# Fitting a minibinder to a YcgL domain

A phenylalanine sits on a loop of our target, a YcgL domain-containing protein from Pseudomonas, where two helices of a 67-residue minibinder meet it.

Target sequence: MKFKAKVYFNHQQFRALAIPEDSSLDLQPREVQQWIGPKVTEGERELDTNEQLIGFDPQRVWDDFQKKGWSGFEITSRSEGIP

Starting binder: SKYPFVDDLIRIMIKPRAKEVGEVRKAMEETLKEFRERFDEKDFEVIKKRAEKIAKEVEKEIREANQ

A model of the two together, with the target as the first chain:
Amino acid sequence: MKFKAKVYFNHQQFRALAIPEDSSLDLQPREVQQWIGPKVTEGERELDTNEQLIGFDPQRVWDDFQKKGWSGFEITSRSEGIP
Amino acid sequence: SKYPFVDDLIRIMIKPRAKEVGEVRKAMEETLKEFRERFDEKDFEVIKKRAEKIAKEVEKEIREANQ
């Protein structure tokens, strides 16, 4: 399944935050904003839950969007997400 | 097709480190050091190939901006 997201990067800590296309960073919980820190860049992405990507898990991002409205994760081979 | 996220991050990290064509390779190598700490060998080899491609794109962009 394909969906769009805004993705923010903190390259110093290798963190990423994805949020729905129709949302914005300033609408996220304060703790989420503090966790991602100063953003390095924002980009819109079309994601596909059927793809496995290096450093990124689209299925987890989709599930997180349904549960809490944002998805934060570390950019590593394991792509571990933040609850 | 599986690299759009990694490609963006590589590009974001290379561009600020290189203002001229001659600086791009060093910027790429410094960027790759940071990726090596976070990715296993199989993933890093893919990332290295993407970084080489992106470095060439950045060189072209700098060259064209100077025309």

None of these binders was made or tested; structures and binding effects alike are predictions. Each trial mutates the current lead, initially the starting binder, and mutations carry forward only when a variant takes its place. Residues belong to the binder unless marked as the target's.

## Trial 1

Q: Met13 touches target His11 and Phe14, and Ile47 touches target Ile54. What's the binding verdict on Met13Arg + Ile47Met?

A: Unfavorable: weaker predicted binding. Arg13 keeps target Phe14 and hydrogen-bonds to the target His11 backbone, while Met47 still meets target Ile54. Leu9, Arg38 and Phe39 lose some packing, which may outweigh the new bond.

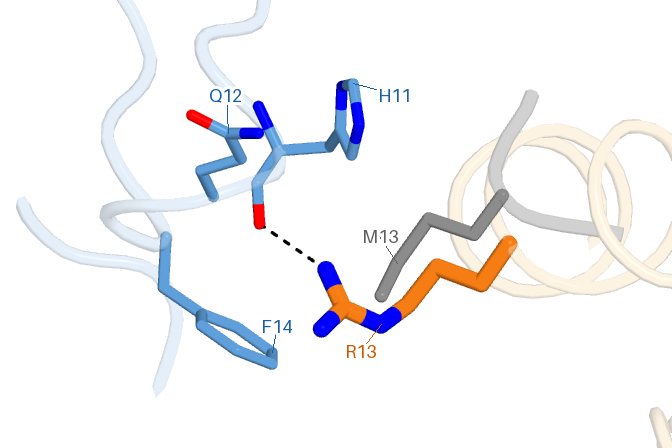
Met13Arg, with the old side chain gray, the new one orange, and target His11, Gln12 and Phe14 blue. These views use one predicted model apiece and draw its polar contacts as dashes; the description keeps to bonds found in a majority of the models.

## Trial 2

Q: Asp8 forms a salt bridge with target Arg45, Phe35 and Arg38 touch target Phe14, and Asp40's backbone hydrogen-bonds to target Ser77. Is Asp8Ser + Phe35Tyr + Arg38Lys + Asp40Ser stronger or weaker than the current lead?

A: Weaker, as predicted, with no reliable pose. Serine cannot keep Asp8's salt bridge, one possible cause.

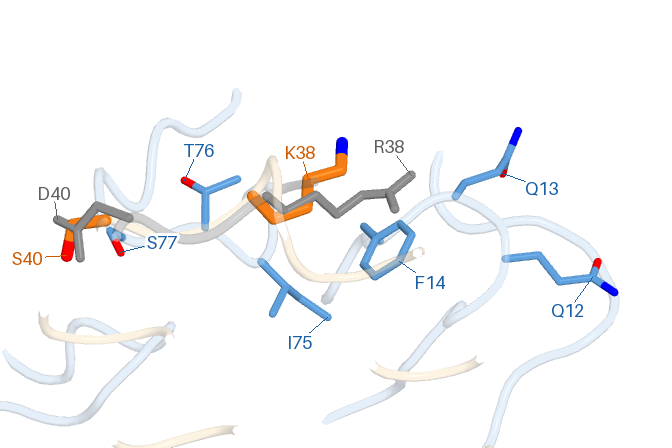
Arg38Lys + Asp40Ser near target Phe14, Thr76 and Ser77.

## Trial 3

Q: Leu9 and Ile12 touch target Phe9, Arg38 meets target Phe14, and Val46 meets target Ile54. With Leu9Ser + Ile12Phe + Arg38Tyr + Val46Ser, does the binder hold on any differently?

A: Yes, its predicted hold is far weaker. Its placement is uncertain, so contacts cannot identify a culprit.

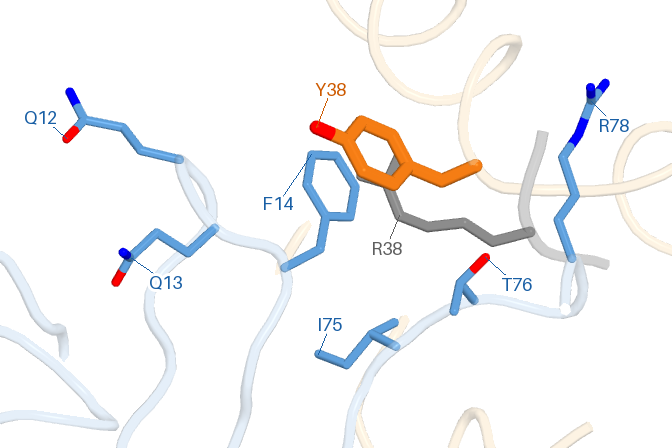
Arg38Tyr near target Phe14, Ile75 and Thr76.

## Trial 4

Q: Leu9 lies among target Phe9, His11, Phe14 and Ile75, while Asp43 hydrogen-bonds to target Ser77. What's the verdict on Leu9Glu + Asp43Tyr?

A: Very unfavorable: much weaker computed binding, without a dependable pose. Burying a charge among greasy side chains may be costly, as may replacing Asp43's small polar group with a ring.

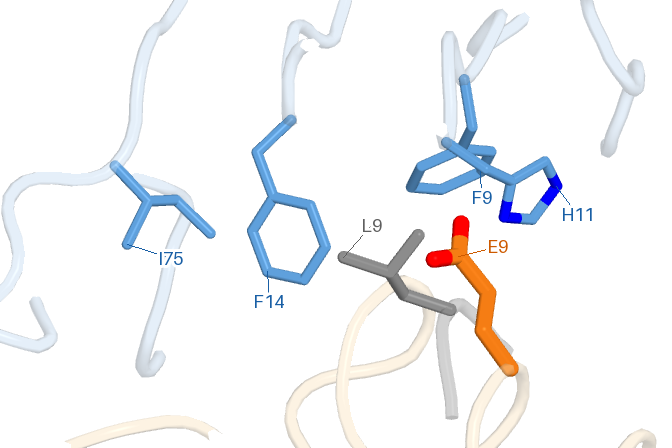
Leu9Glu among target Phe9, His11, Phe14 and Ile75.

## Trial 5

Q: Phe35, in helix 2, rests against target Phe14; Pro16, Glu41 and Lys49 make no lasting target contact. Is Pro16Ala + Phe35Ala + Glu41Asp + Lys49Glu a stronger or weaker binder?

A: Stronger, by prediction, and it becomes the current lead. Ala16 reaches target His11, Ala35 still touches target Phe14, and Lys2 gains a backbone hydrogen bond with target Ile54. Asp41 and Glu49 stay off the interface. Removing proline may steady helix 1, though no mutation is isolated here.

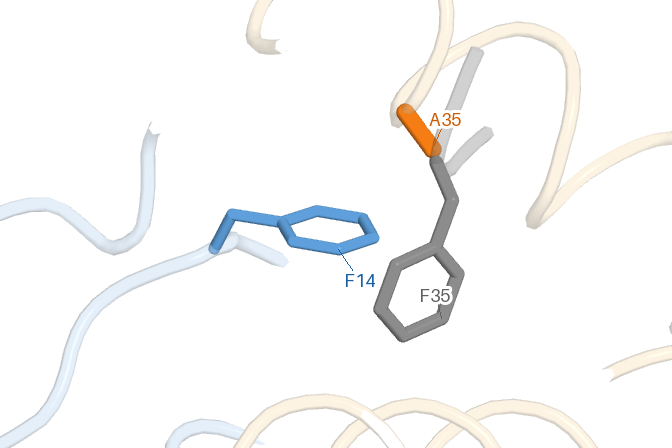
Phe35Ala beside target Phe14.

## Trial 6

Q: Phe5 nestles among target Phe9, Arg45, Leu47, Leu53 and Phe56, and Thr31 touches target Phe14. Does Phe5Arg + Thr31Ser change the binder's hold?

A: Yes, the modelled hold loosens, and the pose shifts. Arg5 hydrogen-bonds to the target Glu46 backbone but leaves target Phe9, Ser31 loses steady contact, and Lys2's backbone bond disappears. This largely hydrophobic patch probably suits a charge poorly.

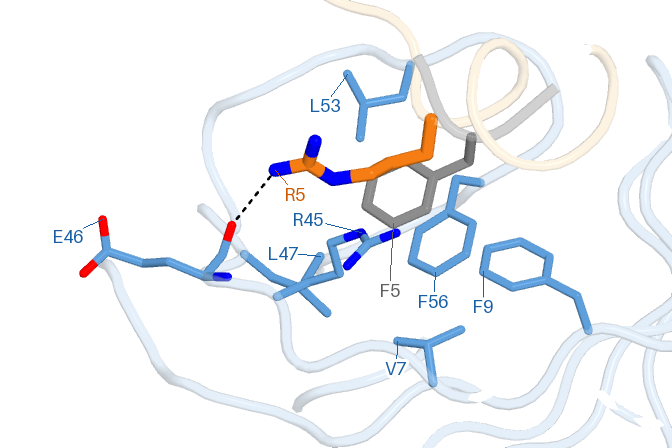
Phe5Arg near target Phe9, Glu46, Leu53 and Phe56.

## Trial 7

Q: Ser1 grazes target Leu53, Arg38 pairs with target Glu74, and Phe39 and Asp43 both contact target Ile54 and Ser77. What's the verdict on Ser1Val + Arg38Phe + Phe39Leu + Asp43Leu?

A: Unfavorable: far weaker predicted binding, with no trustworthy pose. The greasy replacements cannot make Arg38's salt bridge or Asp43's hydrogen bond, which plausibly contributes.

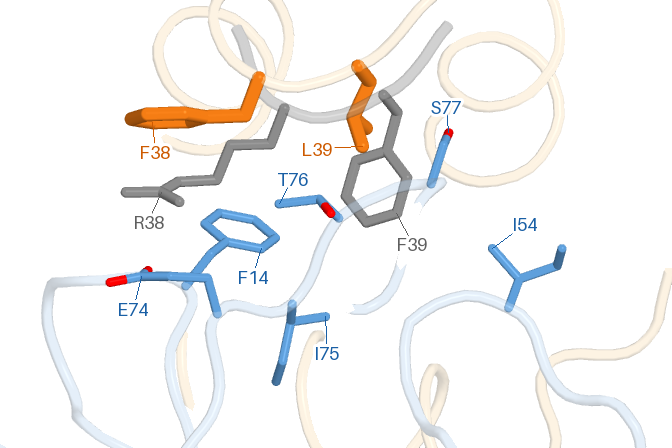
Arg38Phe + Phe39Leu, laid onto the earlier pose, near target Phe14, Ile54 and Glu74.

## Trial 8

Q: Lys2 bonds to target Ile54 through their backbones, Phe5 touches target Phe9 and Phe56, and Thr31 and Phe39 meet target Phe14. Is Lys2Met + Phe5Met + Thr31Leu + Phe39Glu stronger or weaker than the current lead?

A: Much weaker in the prediction, and its position is unresolved. One suspect is Glu39, which puts a charge where a ring lay against target Ile54 and Ile75.

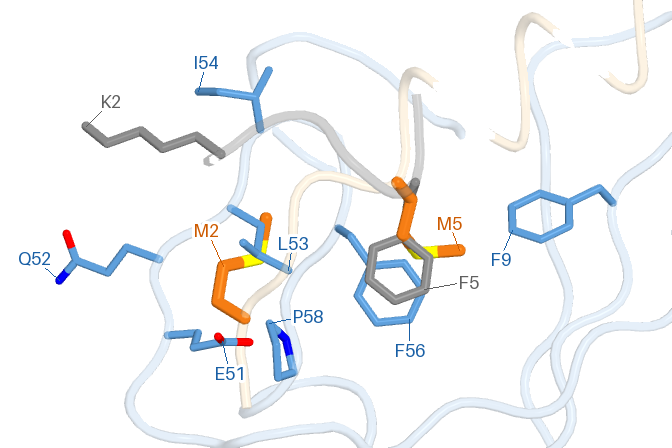
Lys2Met + Phe5Met, laid onto the earlier pose, near target Phe9, Ile54 and Phe56.

## Trial 9

Q: Pro4, early in helix 1, brushes target Leu53, and Glu29, in helix 2, has no regular target partner. With Pro4Glu + Glu29Leu, does the binder hold on any differently?

A: Yes, it is predicted to hold on better and becomes the current lead. Neither new residue steadily touches the target, but Lys2 and Val6 gain packing against target Ile54. The benefit may be indirect, through how helix 1 sits.

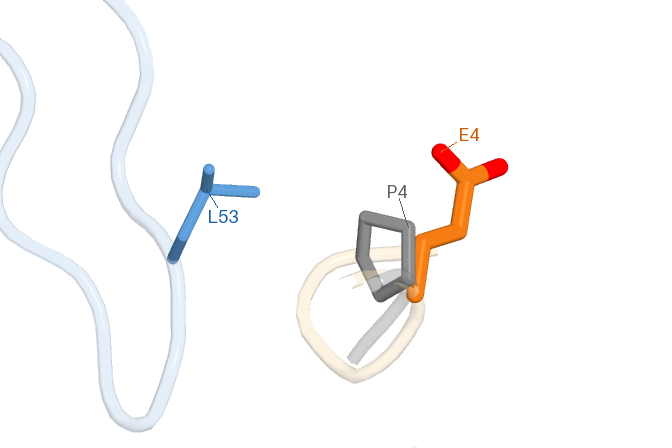
Pro4Glu beside target Leu53.

## Trial 10

Q: Tyr3 touches target Ile54, Leu9 and Ala35 meet target Phe14, and Ala16 meets target His11. What's the binding verdict on Tyr3Phe + Leu9Phe + Ala16Ile + Ala35Leu?

A: Strongly unfavorable: computed binding is far weaker. The new residues keep their partners, and binder Phe9 adds target His11, but Asp8, Ile12 and Met13 lose contacts. Extra bulk may prevent a close fit.

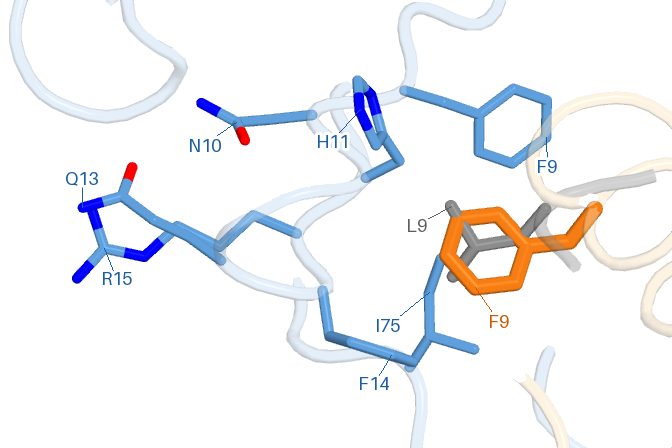
Leu9Phe among target Phe9, His11, Phe14 and Ile75.

## Trial 11

Q: Thr31 now only skims target Phe14, and Asp40's backbone bonds to target Ser77. Is Thr31Val + Asp40His a stronger or weaker binder?

A: Neither: it is predicted to be about on par, so the current lead stays. Val31 settles against target Phe14, while His40 keeps the backbone bond and adds contacts with target Ser77 and Arg78. Extra contacts need not improve a prediction.

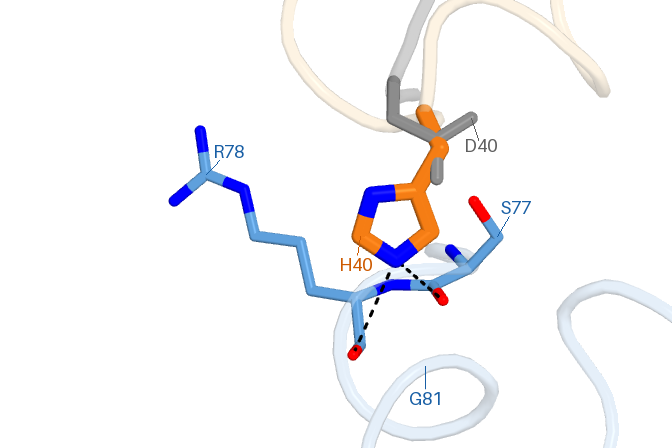
Asp40His near target Ser77, Arg78 and Gly81.

## Trial 12

Q: Ala16 touches target His11, Ala35 meets target Phe14, Arg38 bonds to target Glu74 and Ile75, and Asp40 to target Ser77. Does Ala16Ser + Ala35Phe + Arg38Leu + Asp40Ala alter the hold?

A: Yes, the predicted hold weakens. Ser16 scarcely reaches target His11, while Phe35 touches target Phe14. Leu38 and Ala40 keep backbone bonds to target Ser77, but the salt bridge to target Glu74 is gone. That loss, with reduced helix 1 packing, may explain the result.

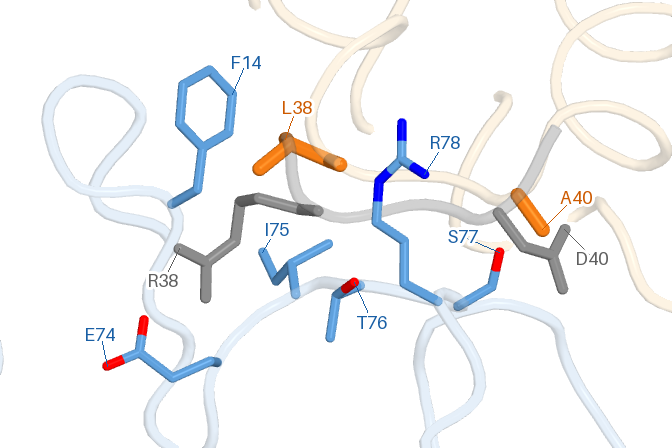
Arg38Leu + Asp40Ala near target Phe14, Glu74 and Ser77.

## Trial 13

Q: Phe5 now contacts target Val7, Phe9, Ala16, Phe56 and Ile75, and Asp40 bonds to target Ser77. What's the verdict on Phe5Met + Asp40Ser?

A: Indifferent: no real change in predicted binding, and neither mutation is kept. Met5 lies against target Phe9, Arg45 and Phe56, while Ser40 just grazes target Ser77 and Arg78. Flexible, hydrophobic methionine can apparently stand in for the ring.

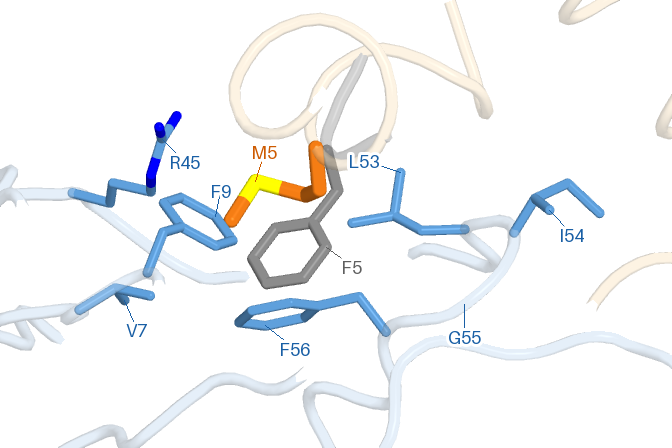
Phe5Met near target Val7, Phe9, Arg45 and Phe56.

## Trial 14

Q: Val6 touches target Ile54, and the loop residue Phe39 sits among target Phe14, Ile54, Ile75, Thr76 and Ser77. Is Val6Ala + Phe39Tyr stronger or weaker than the current lead?

A: Far weaker, as computed, and no convincing pose emerges. Tyrosine's hydroxyl may lack room or a partner, and alanine may leave a gap; this trial cannot separate the two.

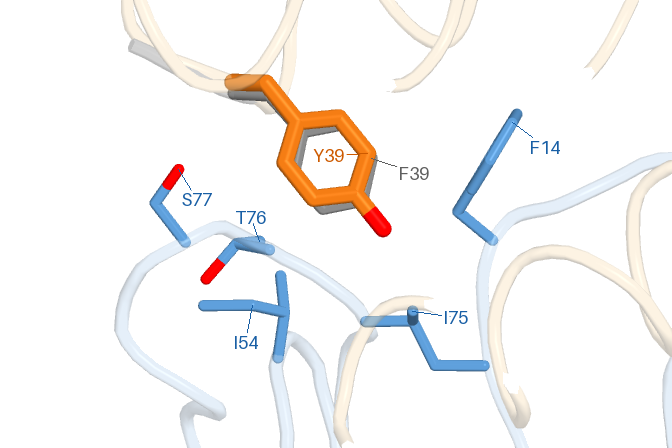
Phe39Tyr, laid onto the earlier pose, near target Phe14, Ile54 and Ile75.

## Trial 15

Q: Ile12 touches target Phe9, His11 and Thr41, and Met13 touches target Gln12 and Phe14. With Ile12Tyr + Met13Ile, does the binder hold on any differently?

A: Yes, it loses much of its predicted hold. Tyr12 gives up target His11, and Ile13 trades target Gln12 for target His11. These modest changes don't explain so large a drop, though side-chain shape may matter.

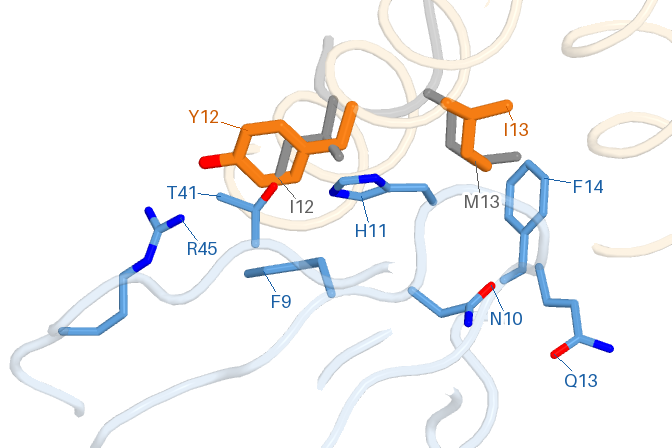
Ile12Tyr + Met13Ile near target Phe9, His11, Phe14 and Thr41.

## Trial 16

Q: Leu9 rests against target Phe9, Phe14 and Ile75, and Ala16 against target His11. What's the binding verdict on Leu9Ser + Ala16His?

A: Indifferent: predicted binding is about the same, and the current lead stays. Ser9 keeps both target rings but loses target Ile75, and His16 retains target His11. New contacts, including a hydrogen bond from Arg17 to the target Gln12 backbone, may compensate.

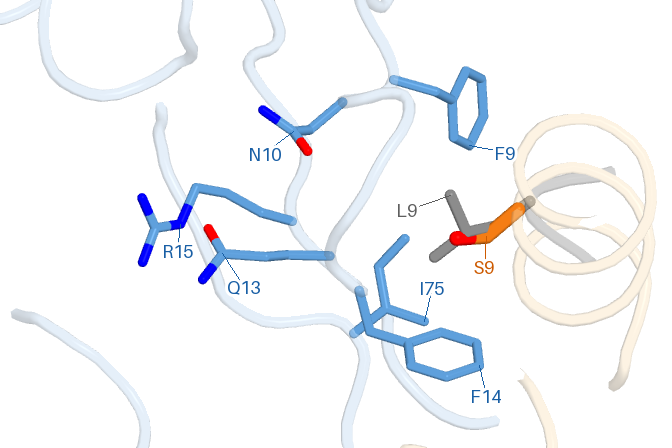
Leu9Ser among target Phe9, Phe14 and Ile75.

## Trial 17

Q: Phe5 and Ile12 both touch target Phe9, and also reach target Phe56 and Thr41, respectively. Does Phe5Leu + Ile12Leu change the binder's hold?

A: Yes, the modelled hold is far weaker, and the binder sits differently. Leu5 meets target Val7, Arg45, Leu47 and Leu53, while Leu12 meets target His11, Phe14, Phe73 and Ile75. Both leave target Phe9, suggesting that hydrophobicity alone cannot preserve the fit.

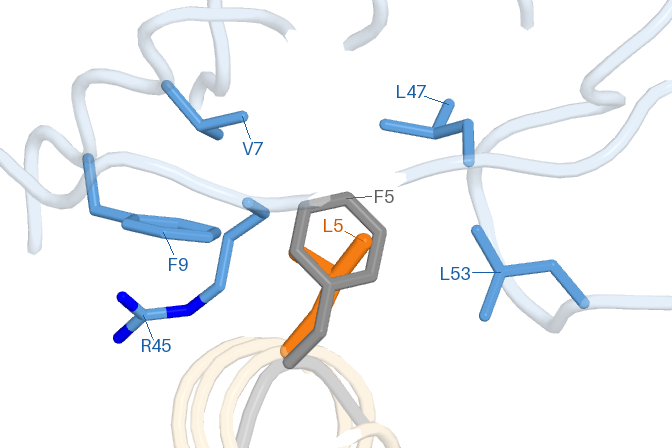
Phe5Leu, with the old binder laid onto the new pose, near target Val7, Phe9, Arg45 and Leu53.

## What this target wants

The best design comes from trial 9 and carries Pro4Glu + Pro16Ala + Glu29Leu + Phe35Ala + Glu41Asp + Lys49Glu. It is predicted to bind far better than the start, with a confidently modelled interface.

Final binder: SKYEFVDDLIRIMIKARAKEVGEVRKAMLETLKEARERFDDKDFEVIKERAEKIAKEVEKEIREANQ

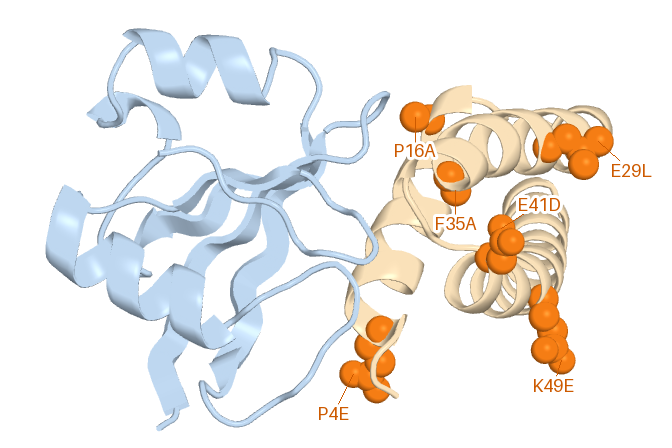
The final complex, with the target pale blue, the binder pale orange, and side chains that differ from the start as orange spheres.

The predictions favor a closely fitted hydrophobic face: Phe5 and Ile12 against target Phe9, Met13 and Phe39 against target Phe14, and Tyr3, Val6 and Phe39 against target Ile54. Around it, they favor keeping the salt bridges from Asp8 to target Arg45 and from Arg38 to target Glu74, plus Asp43's hydrogen bond to target Ser77.

They also favor designs without proline at binder positions 4 and 16, and alanine suffices at 35. Position 40 is permissive, and Met5 and Ser9 are each tolerated in one combination.

Designs fare worse with charge at positions 5, 9 or 39, aromatic bulk at 9 or 12, or any tried replacement of Ile12, Arg38 or Phe39. Because every trial combines mutations, these preferences for single positions remain inferences.